The target was an IPExxxVDY family protein from Cytophagales.

Target sequence: MIVTERKDLNRKTLNYNVIGIVSTFKEYKVAWHLNQLFDIDLIKKKDEEVRLVNSSVIKISFLEFKIGKRHIKLISNKLKKSSKSNLISSLSNFDFFIIFSKNFFEFEDYDIIDRLKTNNTFQFANFVDINKLKDKYLLSL

Starting nanobody (VHH), numbered sequentially along the chain: EVQLVESGGGLVQAGGSLRLSCVASGITIGGRNLAWYRQPPGNERDWVATISKDRPFYADSVKGRFTVSRDNAKNTLYLQMNSLEPEDTATYYCWDMRSDIWGQGTLVTVSS

Here is the predicted structure of the unmutated complex.
């Protein structure tokens, strides 16, 4: 079991975007839809254990796909068996986040959102400005 | 235990060719996202090529000169490197995305 410490001790990583997703689908179904919509292959990884700033440890459930510097993660905002119900408490309305390198998609930002909403697959999706988040260190590639 | 072992590196003249191999154990490579990276002397590790669902992807610097492939029967990932340039000098590593396991690397030196 590897416990990851995520601190901004080095240079900031500002070359990625975050989209929040509202959906009642389970994680595997969200991933399946994303794989179909964007022709990618998100693969479930072992849960990542992360030490919070207050020293407590949580488990983050995620899937990942990477081609060189093109990198995307799907992360659940719901925590299992934890006193903390959401990974990002200030964004509790979102069920999932996708985090992706800025050049990951060959689409304009509005086209990405439109594609996510196709056929009412997800109830809501929008970009999230992580620079304003106190806990942005939890949303990283 | 997942292990990746690279081989096939060596010294080659500019314009020459080499074929690198990455033998996997503890996993079956079919269908996996597998990649080659390289680390030039004194530099960061750079992406070279990926194979995912039998679709190859290449860095711009190697497109048309390098070919990534796999042989499921031998559980081996390959990198065919043609028209080698001195800038291709590096230690080459294979990587399995699912396990996040790297090989030990194999050194390629391209002389002018």

All structures and effects on binding described here came from computed models of the complex, and none was measured.

The first mutant combined N33→A in the binder's CDR1 with F57→Y in its CDR2. N33 had formed a hydrogen bond to the backbone of target K66, and F57 had rested against target I67. The binder bearing both changes was predicted to engage the target more tightly than the starting design, and it became the parent, the design on which further changes were made.

A33 only grazed target D41, I43 and F65, while Y57 kept the contact with I67. Binder S52 gained a hydrogen bond to target D41 and packing against F65, and binder T50 lost its contact with target I67. The smaller residue at 33 may have let CDR2 settle closer, but neither change could be credited alone.

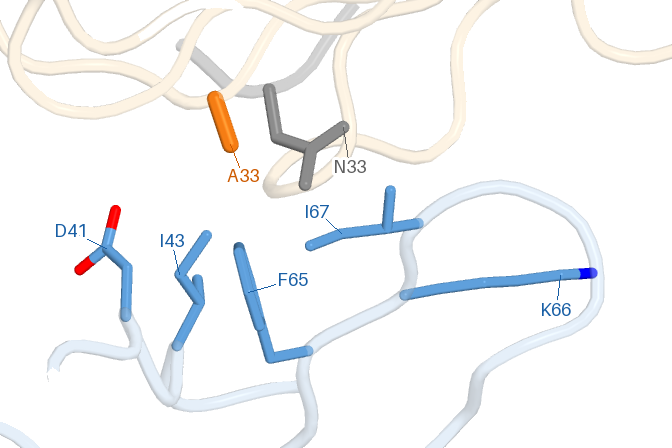
N33→A, with the old side chain in gray, the new one in orange, and target D41, I43, F65, K66 and I67 in blue. Throughout, dashed lines are the polar contacts of just the one model drawn; the text goes by what most predictions agree on, which may be fewer bonds.

The next mutant carried A33→V and Y57→N. In the parent, A33 lay just within reach of target D41, I43 and F65, and Y57 leaned on target I67. When these changes were put into the binder, predicted affinity fell sharply. No reliable bound arrangement emerged, so there were no new contacts to read. Replacing an aromatic ring with a short amide probably removed useful hydrophobic contact, although the valine's share was unknown.

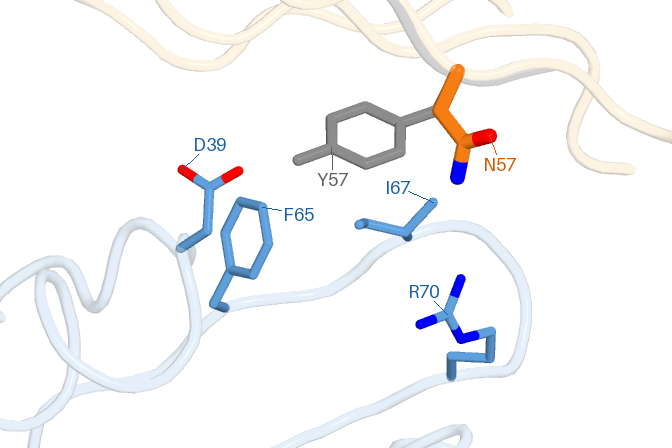
Y57→N laid onto the parent's pose, near target D39, F65, I67 and R70.

R98→Y changed a CDR3 arginine that lay against target I43. The variant was compared with the parent, and its modelled binding was judged worse. Y98 still met target I43 and added a hydrogen bond from its backbone to target K45, so the contacts did not explain the decline. Loss of a positive charge near an acidic part of the target was one possibility.

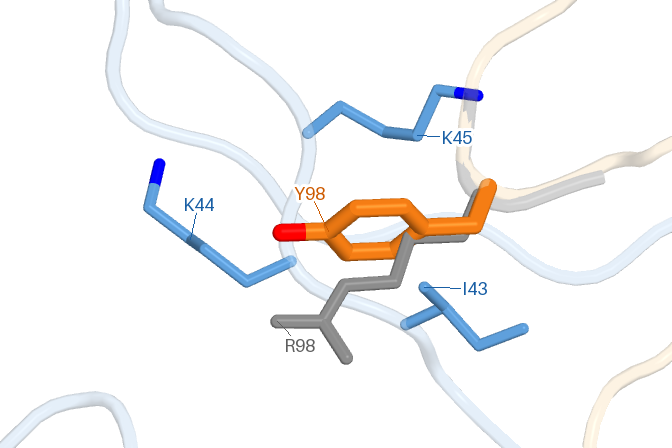
R98→Y beside target I43, K44 and K45.

G31→D placed an acidic side chain in CDR1, where the glycine had only brushed target D41. In the prediction, this was a large setback. D31 made no consistent contact with the target. Its carboxylate may have been repelled by target D41, a cost that would not require the two residues to touch.

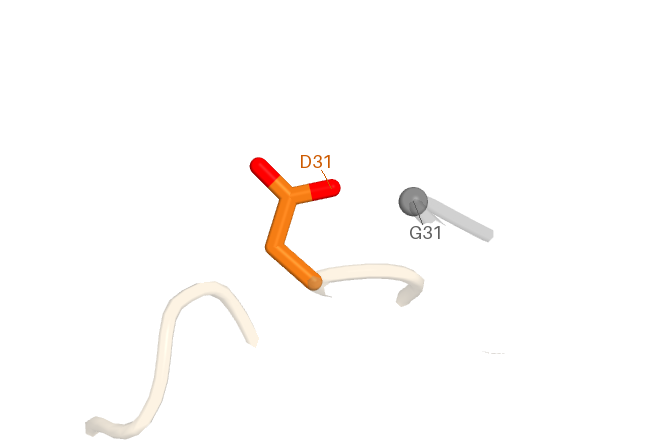
G31→D, with no target residue near enough to be drawn.

M97→D and R98→F were made together in CDR3. M97 had packed against target I43, F65 and K66, with its backbone hydrogen-bonded to K45, and R98 had also contacted target I43. Carrying the pair, the binder was expected to attach far less firmly, and it could not be placed on the target with confidence. A short, charged aspartate seemed a poor replacement for methionine against largely nonpolar surface. The pair also made the loop more negative, and the two effects could not be separated.

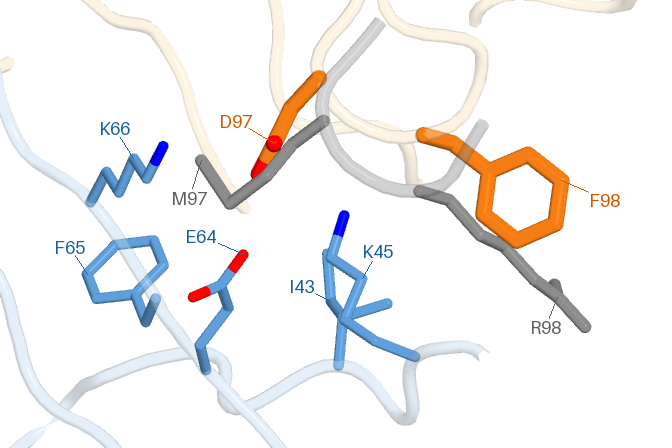
M97→D and R98→F with target I43, K45, E64, F65 and K66.

Y57→I exchanged the binder's ring on target I67 for a branched aliphatic side chain. This mutant fell far short of the parent in predicted binding, and its position on the target was uncertain. Since isoleucine is strongly hydrophobic, the result suggested that the site needed something more, perhaps the reach or flat face of a ring.

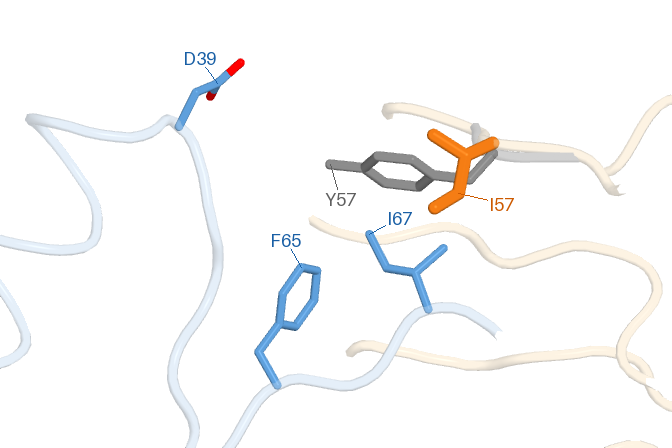
Y57→I laid onto the parent's pose, near target D39, F65 and I67.

Y57→L replaced the same tyrosine, the partner of target I67, with leucine. The binder bearing it was predicted to engage the target much less tightly than the parent. Again the modelling gave no dependable complex. Leucine branches farther from the backbone than isoleucine does, so the shared loss of the aromatic ring was a likelier cause than the position of the branch.

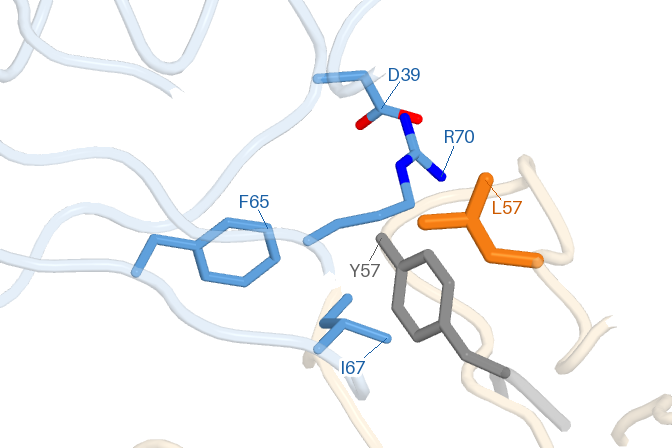
Y57→L with target D39, F65, I67 and R70.

M97→Q altered the CDR3 methionine that lay across target I43, F65 and K66 and bonded through its backbone to K45. With glutamine in place, computed affinity rose. This mutant became the parent, carrying A33, Y57 and Q97.

Q97 kept the same packing partners and formed a hydrogen bond to the backbone of target K66, while the bond to K45 disappeared. The binder shifted, bringing A33 against target F65. Binder S52 left target D41 and F65 to bond with the backbone of D39, and binder K53 moved from target D41 to D39. Glutamine probably suited the site because it has about the reach of methionine and ends in a neutral amide that can pair with exposed backbone.

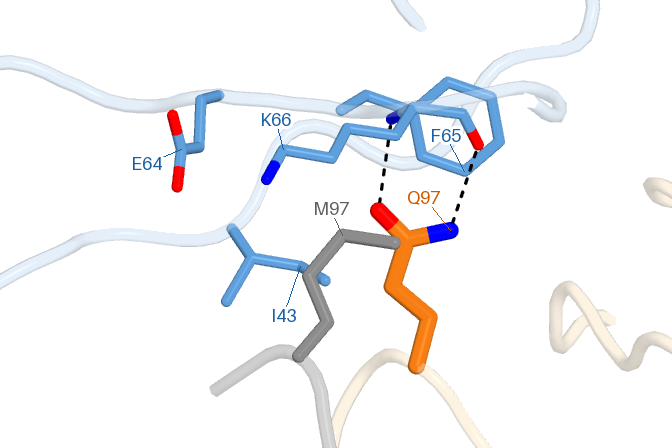
M97→Q among target I43, E64, F65 and K66.

K53→E and R98→M came next. Binder K53 had rested on target D39. In this parent, R98 formed a salt bridge with target D41, bonded to the backbone of L42 and lay against I43. Set against the parent, the variant's predicted binding was judged far worse, and no trustworthy pose was found. Putting a carboxylate near target D39 while removing the charged partner of D41 plausibly spoiled the electrostatic match, though the cost of each change was unresolved.

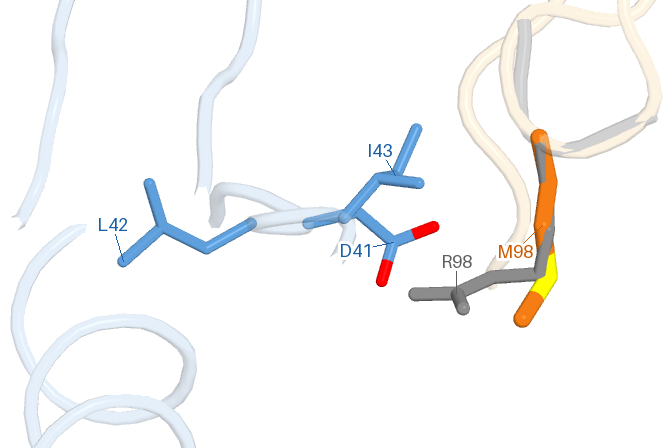
R98→M laid onto the parent's pose, beside target D41, L42 and I43.

R32→Y changed a CDR1 residue that made only glancing contact with target D41. The computed result was a setback. Y32 was just as peripheral, but contacts moved elsewhere. Binder S52 and K53 left target D39 for F65 and the backbone of I40, respectively. The backbone of binder Q97 bonded to target K45, and binder R98 lost its salt bridge with target D41. R32 may therefore have helped indirectly, through its charge or by positioning the loops.

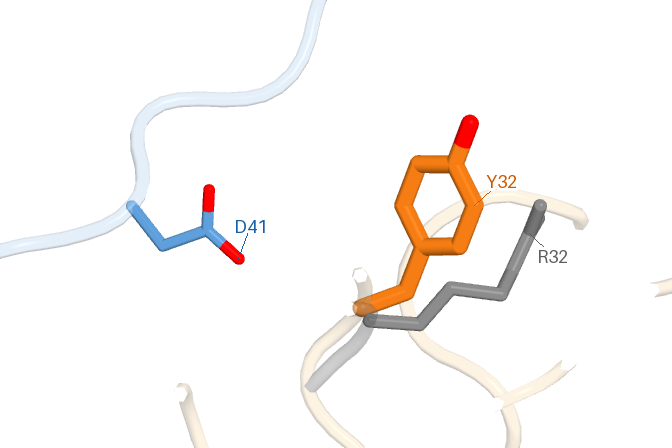
R32→Y near target D41, with the parent laid onto the mutant's pose.

A33→T was paired with Q97→S. A33 had touched target F65, while Q97 had spanned target I43, F65 and K66 and bonded to the K66 backbone. Carrying both, the binder was expected to attach less firmly.

T33 stayed against target F65 and added a hydrogen bond to D41, but S97 offered only a bond from its backbone to target K45. Binder S52 and K53 lost their contacts with target D39, with S52 moving onto F65, and the salt bridge from binder R98 to target D41 broke. Serine was probably too short to fill the glutamine's place, although the threonine could also have contributed.

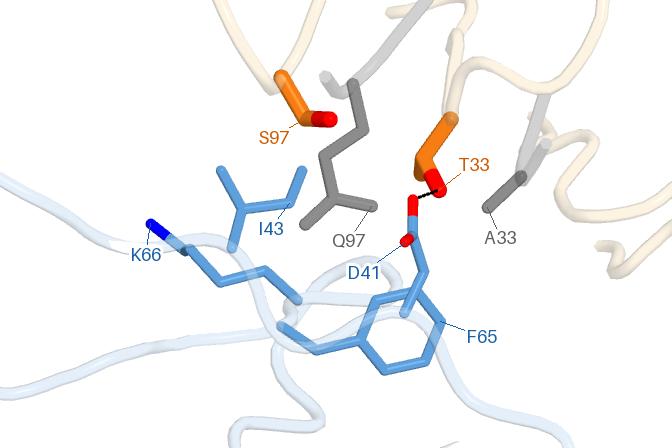
Q97→S and A33→T with target D41, I43, F65 and K66.

S52→D replaced the CDR2 serine that was hydrogen-bonded to the backbone of target D39. This binder underperformed the parent in modelled binding. D52 lacked that bond and merely skimmed target F65 and I67. The pose shifted, and binder R98 came away from target I43. An aspartate side chain normally cannot donate a hydrogen bond as serine's hydroxyl can, and its charge was probably unwelcome near target D39.

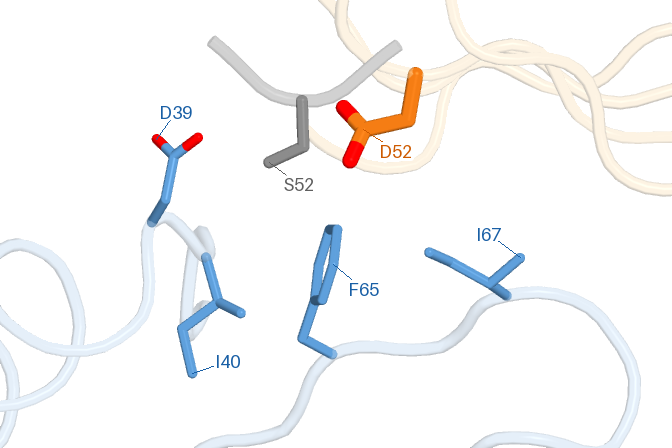
S52→D with target D39, I40, F65 and I67.

Y57→N was then made alone, at the binder tyrosine that sat on target I67. The binder bearing it was predicted to engage the target far less tightly than the parent. It adopted a different pose, with N57 against target K45. Together with the isoleucine and leucine mutants, this suggested that a ring at 57 helped hold the binder in its orientation over target I67.

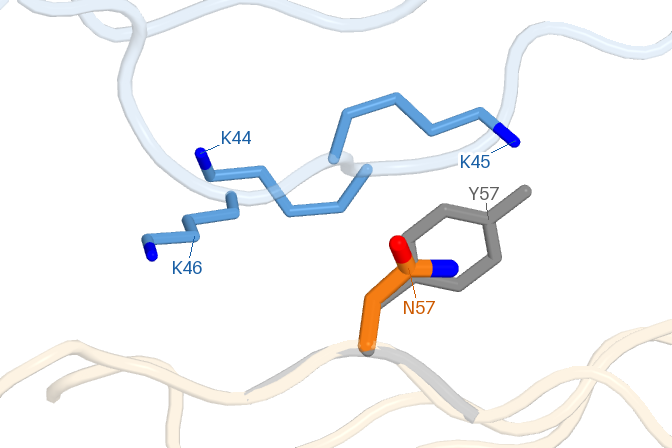
Y57→N near target K44, K45 and K46, with the parent laid onto the mutant's pose.

R55→N changed a CDR2 arginine that formed a salt bridge with target E106. When asparagine was put in, predicted affinity held about level, and the parent was kept. N55 and binder S52 each gained a hydrogen bond to target D39, while binder K53 lost its packing there. The new polar contacts may have made up for the missing salt bridge, so a positive charge at 55 appeared dispensable in this parent.

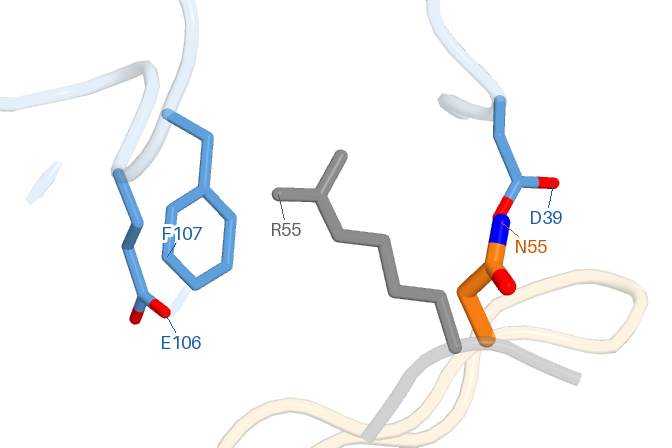
R55→N beside target D39, E106 and F107.

Y57→W put a larger ring system in place of the binder tyrosine on target I67. The variant was assessed against the parent, and its computed binding was judged better. It became the parent, with W57 joining A33 and Q97.

W57 kept the contact with target I67 and also reached I40 and F65. Binder A33 now packed against target D41 and bonded to it through its own backbone. Binder S52 added a hydrogen bond to target D39, while binder K53 lost its contact with that residue. The broad indole probably covered more of the hydrophobic patch while keeping the flat aromatic face that isoleucine, leucine and asparagine had lacked.

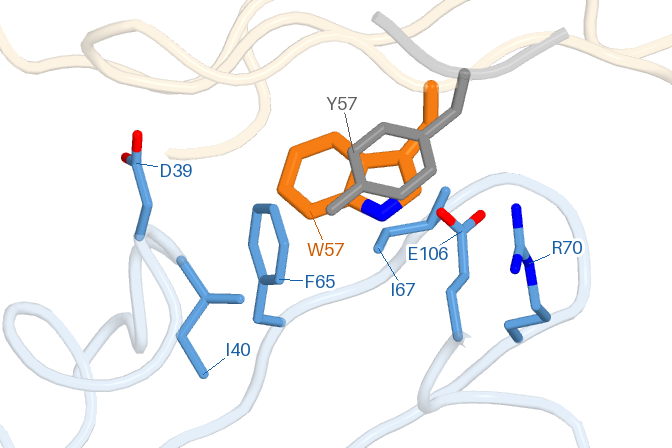
Y57→W among target D39, I40, F65, I67, R70 and E106.

G31→R introduced a long, basic side chain at the CDR1 glycine that lightly touched target D41. The prediction amounted to a neutral change, and it was not carried forward. R31 only grazed target Q36, and binder S52 and D54 lost some contacts with target D39. Since this position tolerated a residue as large as arginine, the earlier penalty for aspartate more likely reflected charge than a lack of room.

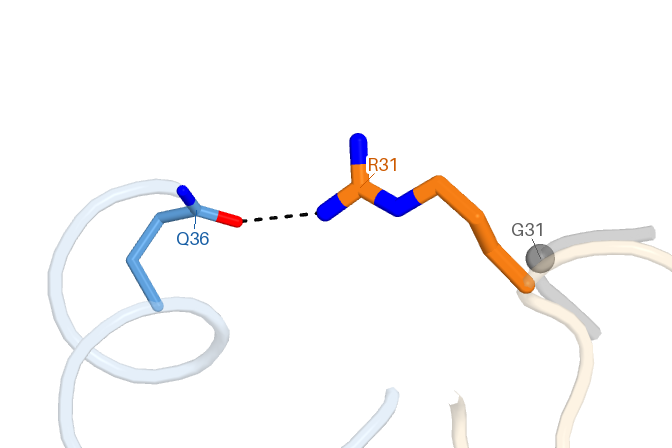
G31→R near target Q36.

S52→P replaced a binder serine that now packed against target D39 and hydrogen-bonded to both its backbone and its side chain. Carrying proline, the binder was expected to attach less firmly. P52 lay against target D39 and F65 but made no hydrogen bonds to the target. Binder T50 and W57 gained contacts with target I67 and R70, respectively. Binder R55, however, lost its bond to the backbone of target F38, its packing on D39 and its salt bridge with D109. Proline has neither a hydroxyl nor a backbone NH, and the added packing apparently did not repay the disturbed polar network.

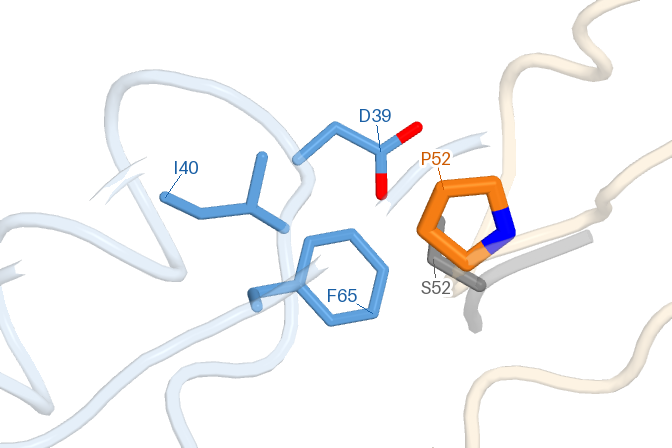
S52→P with target D39, I40 and F65.

R55→D reversed a charge in CDR2. In this parent, R55 formed salt bridges with target E106, E108 and D109 and a hydrogen bond to the backbone of F38. It also lay against target D39 and bonded to it through its own backbone. The mutant underperformed the parent in predicted binding.

D55 kept the packing and backbone bond with target D39, but lost the salt bridges and brought its negative charge close to that aspartate. Binder W57 also came away from target I40 and F65. Because neutral asparagine had been tolerated at 55, albeit in an earlier parent, repulsion seemed a better explanation than the loss of arginine alone.

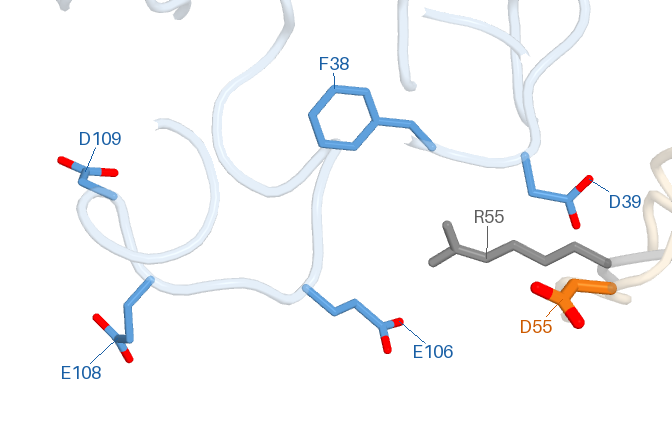
R55→D with target F38, D39, E106, E108 and D109.

The best design overall carried N33→A, M97→Q and F57→W, the last reached by way of tyrosine. It was predicted to bind far better than the starting nanobody, and its interface was modelled with confidence.

Final sequence: EVQLVESGGGLVQAGGSLRLSCVASGITIGGRALAWYRQPPGNERDWVATISKDRPWYADSVKGRFTVSRDNAKNTLYLQMNSLEPEDTATYYCWDQRSDIWGQGTLVTVSS

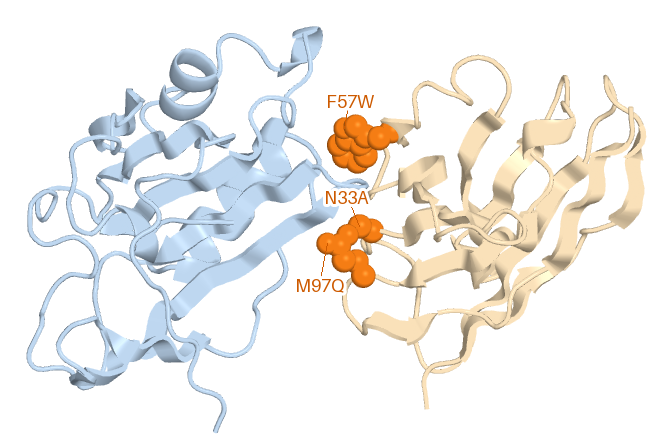
The whole final complex, with the target in pale blue, the binder in pale orange and the changed side chains A33, W57 and Q97 as orange spheres.

The predictions favored a binder that covered the target's hydrophobic I40, I43, F65 and I67 and met the neighboring acidic residues with hydrogen bond donors and positive charge. Binder position 57 called for an aromatic ring, with tryptophan the best of those tried, while framework W47 also covered target I67 and G68. Position 97 favored a long, neutral side chain, especially glutamine, which could both pack and bond to the backbone of target K66. Alanine fitted at 33 against target D41 and F65, though its effect was never isolated.

Among the binder's polar positions, the models favored serine at 52 for bonding to target D39, and arginine at 98 for pairing with target D41 while lying against I43. Arginine at 55 reached target E106, E108 and D109, although asparagine had served about as well in an earlier parent. The predictions argued against nonaromatic residues at 57, proline at 52, and tyrosine in place of the arginines at 32 and 98. They also consistently disfavored added negative charge: although the binder's original D54 remained beside target D39, every mutant with a new acidic residue lost predicted affinity, whether it came alone at 31, 52 or 55 or with another change at 53 or 97.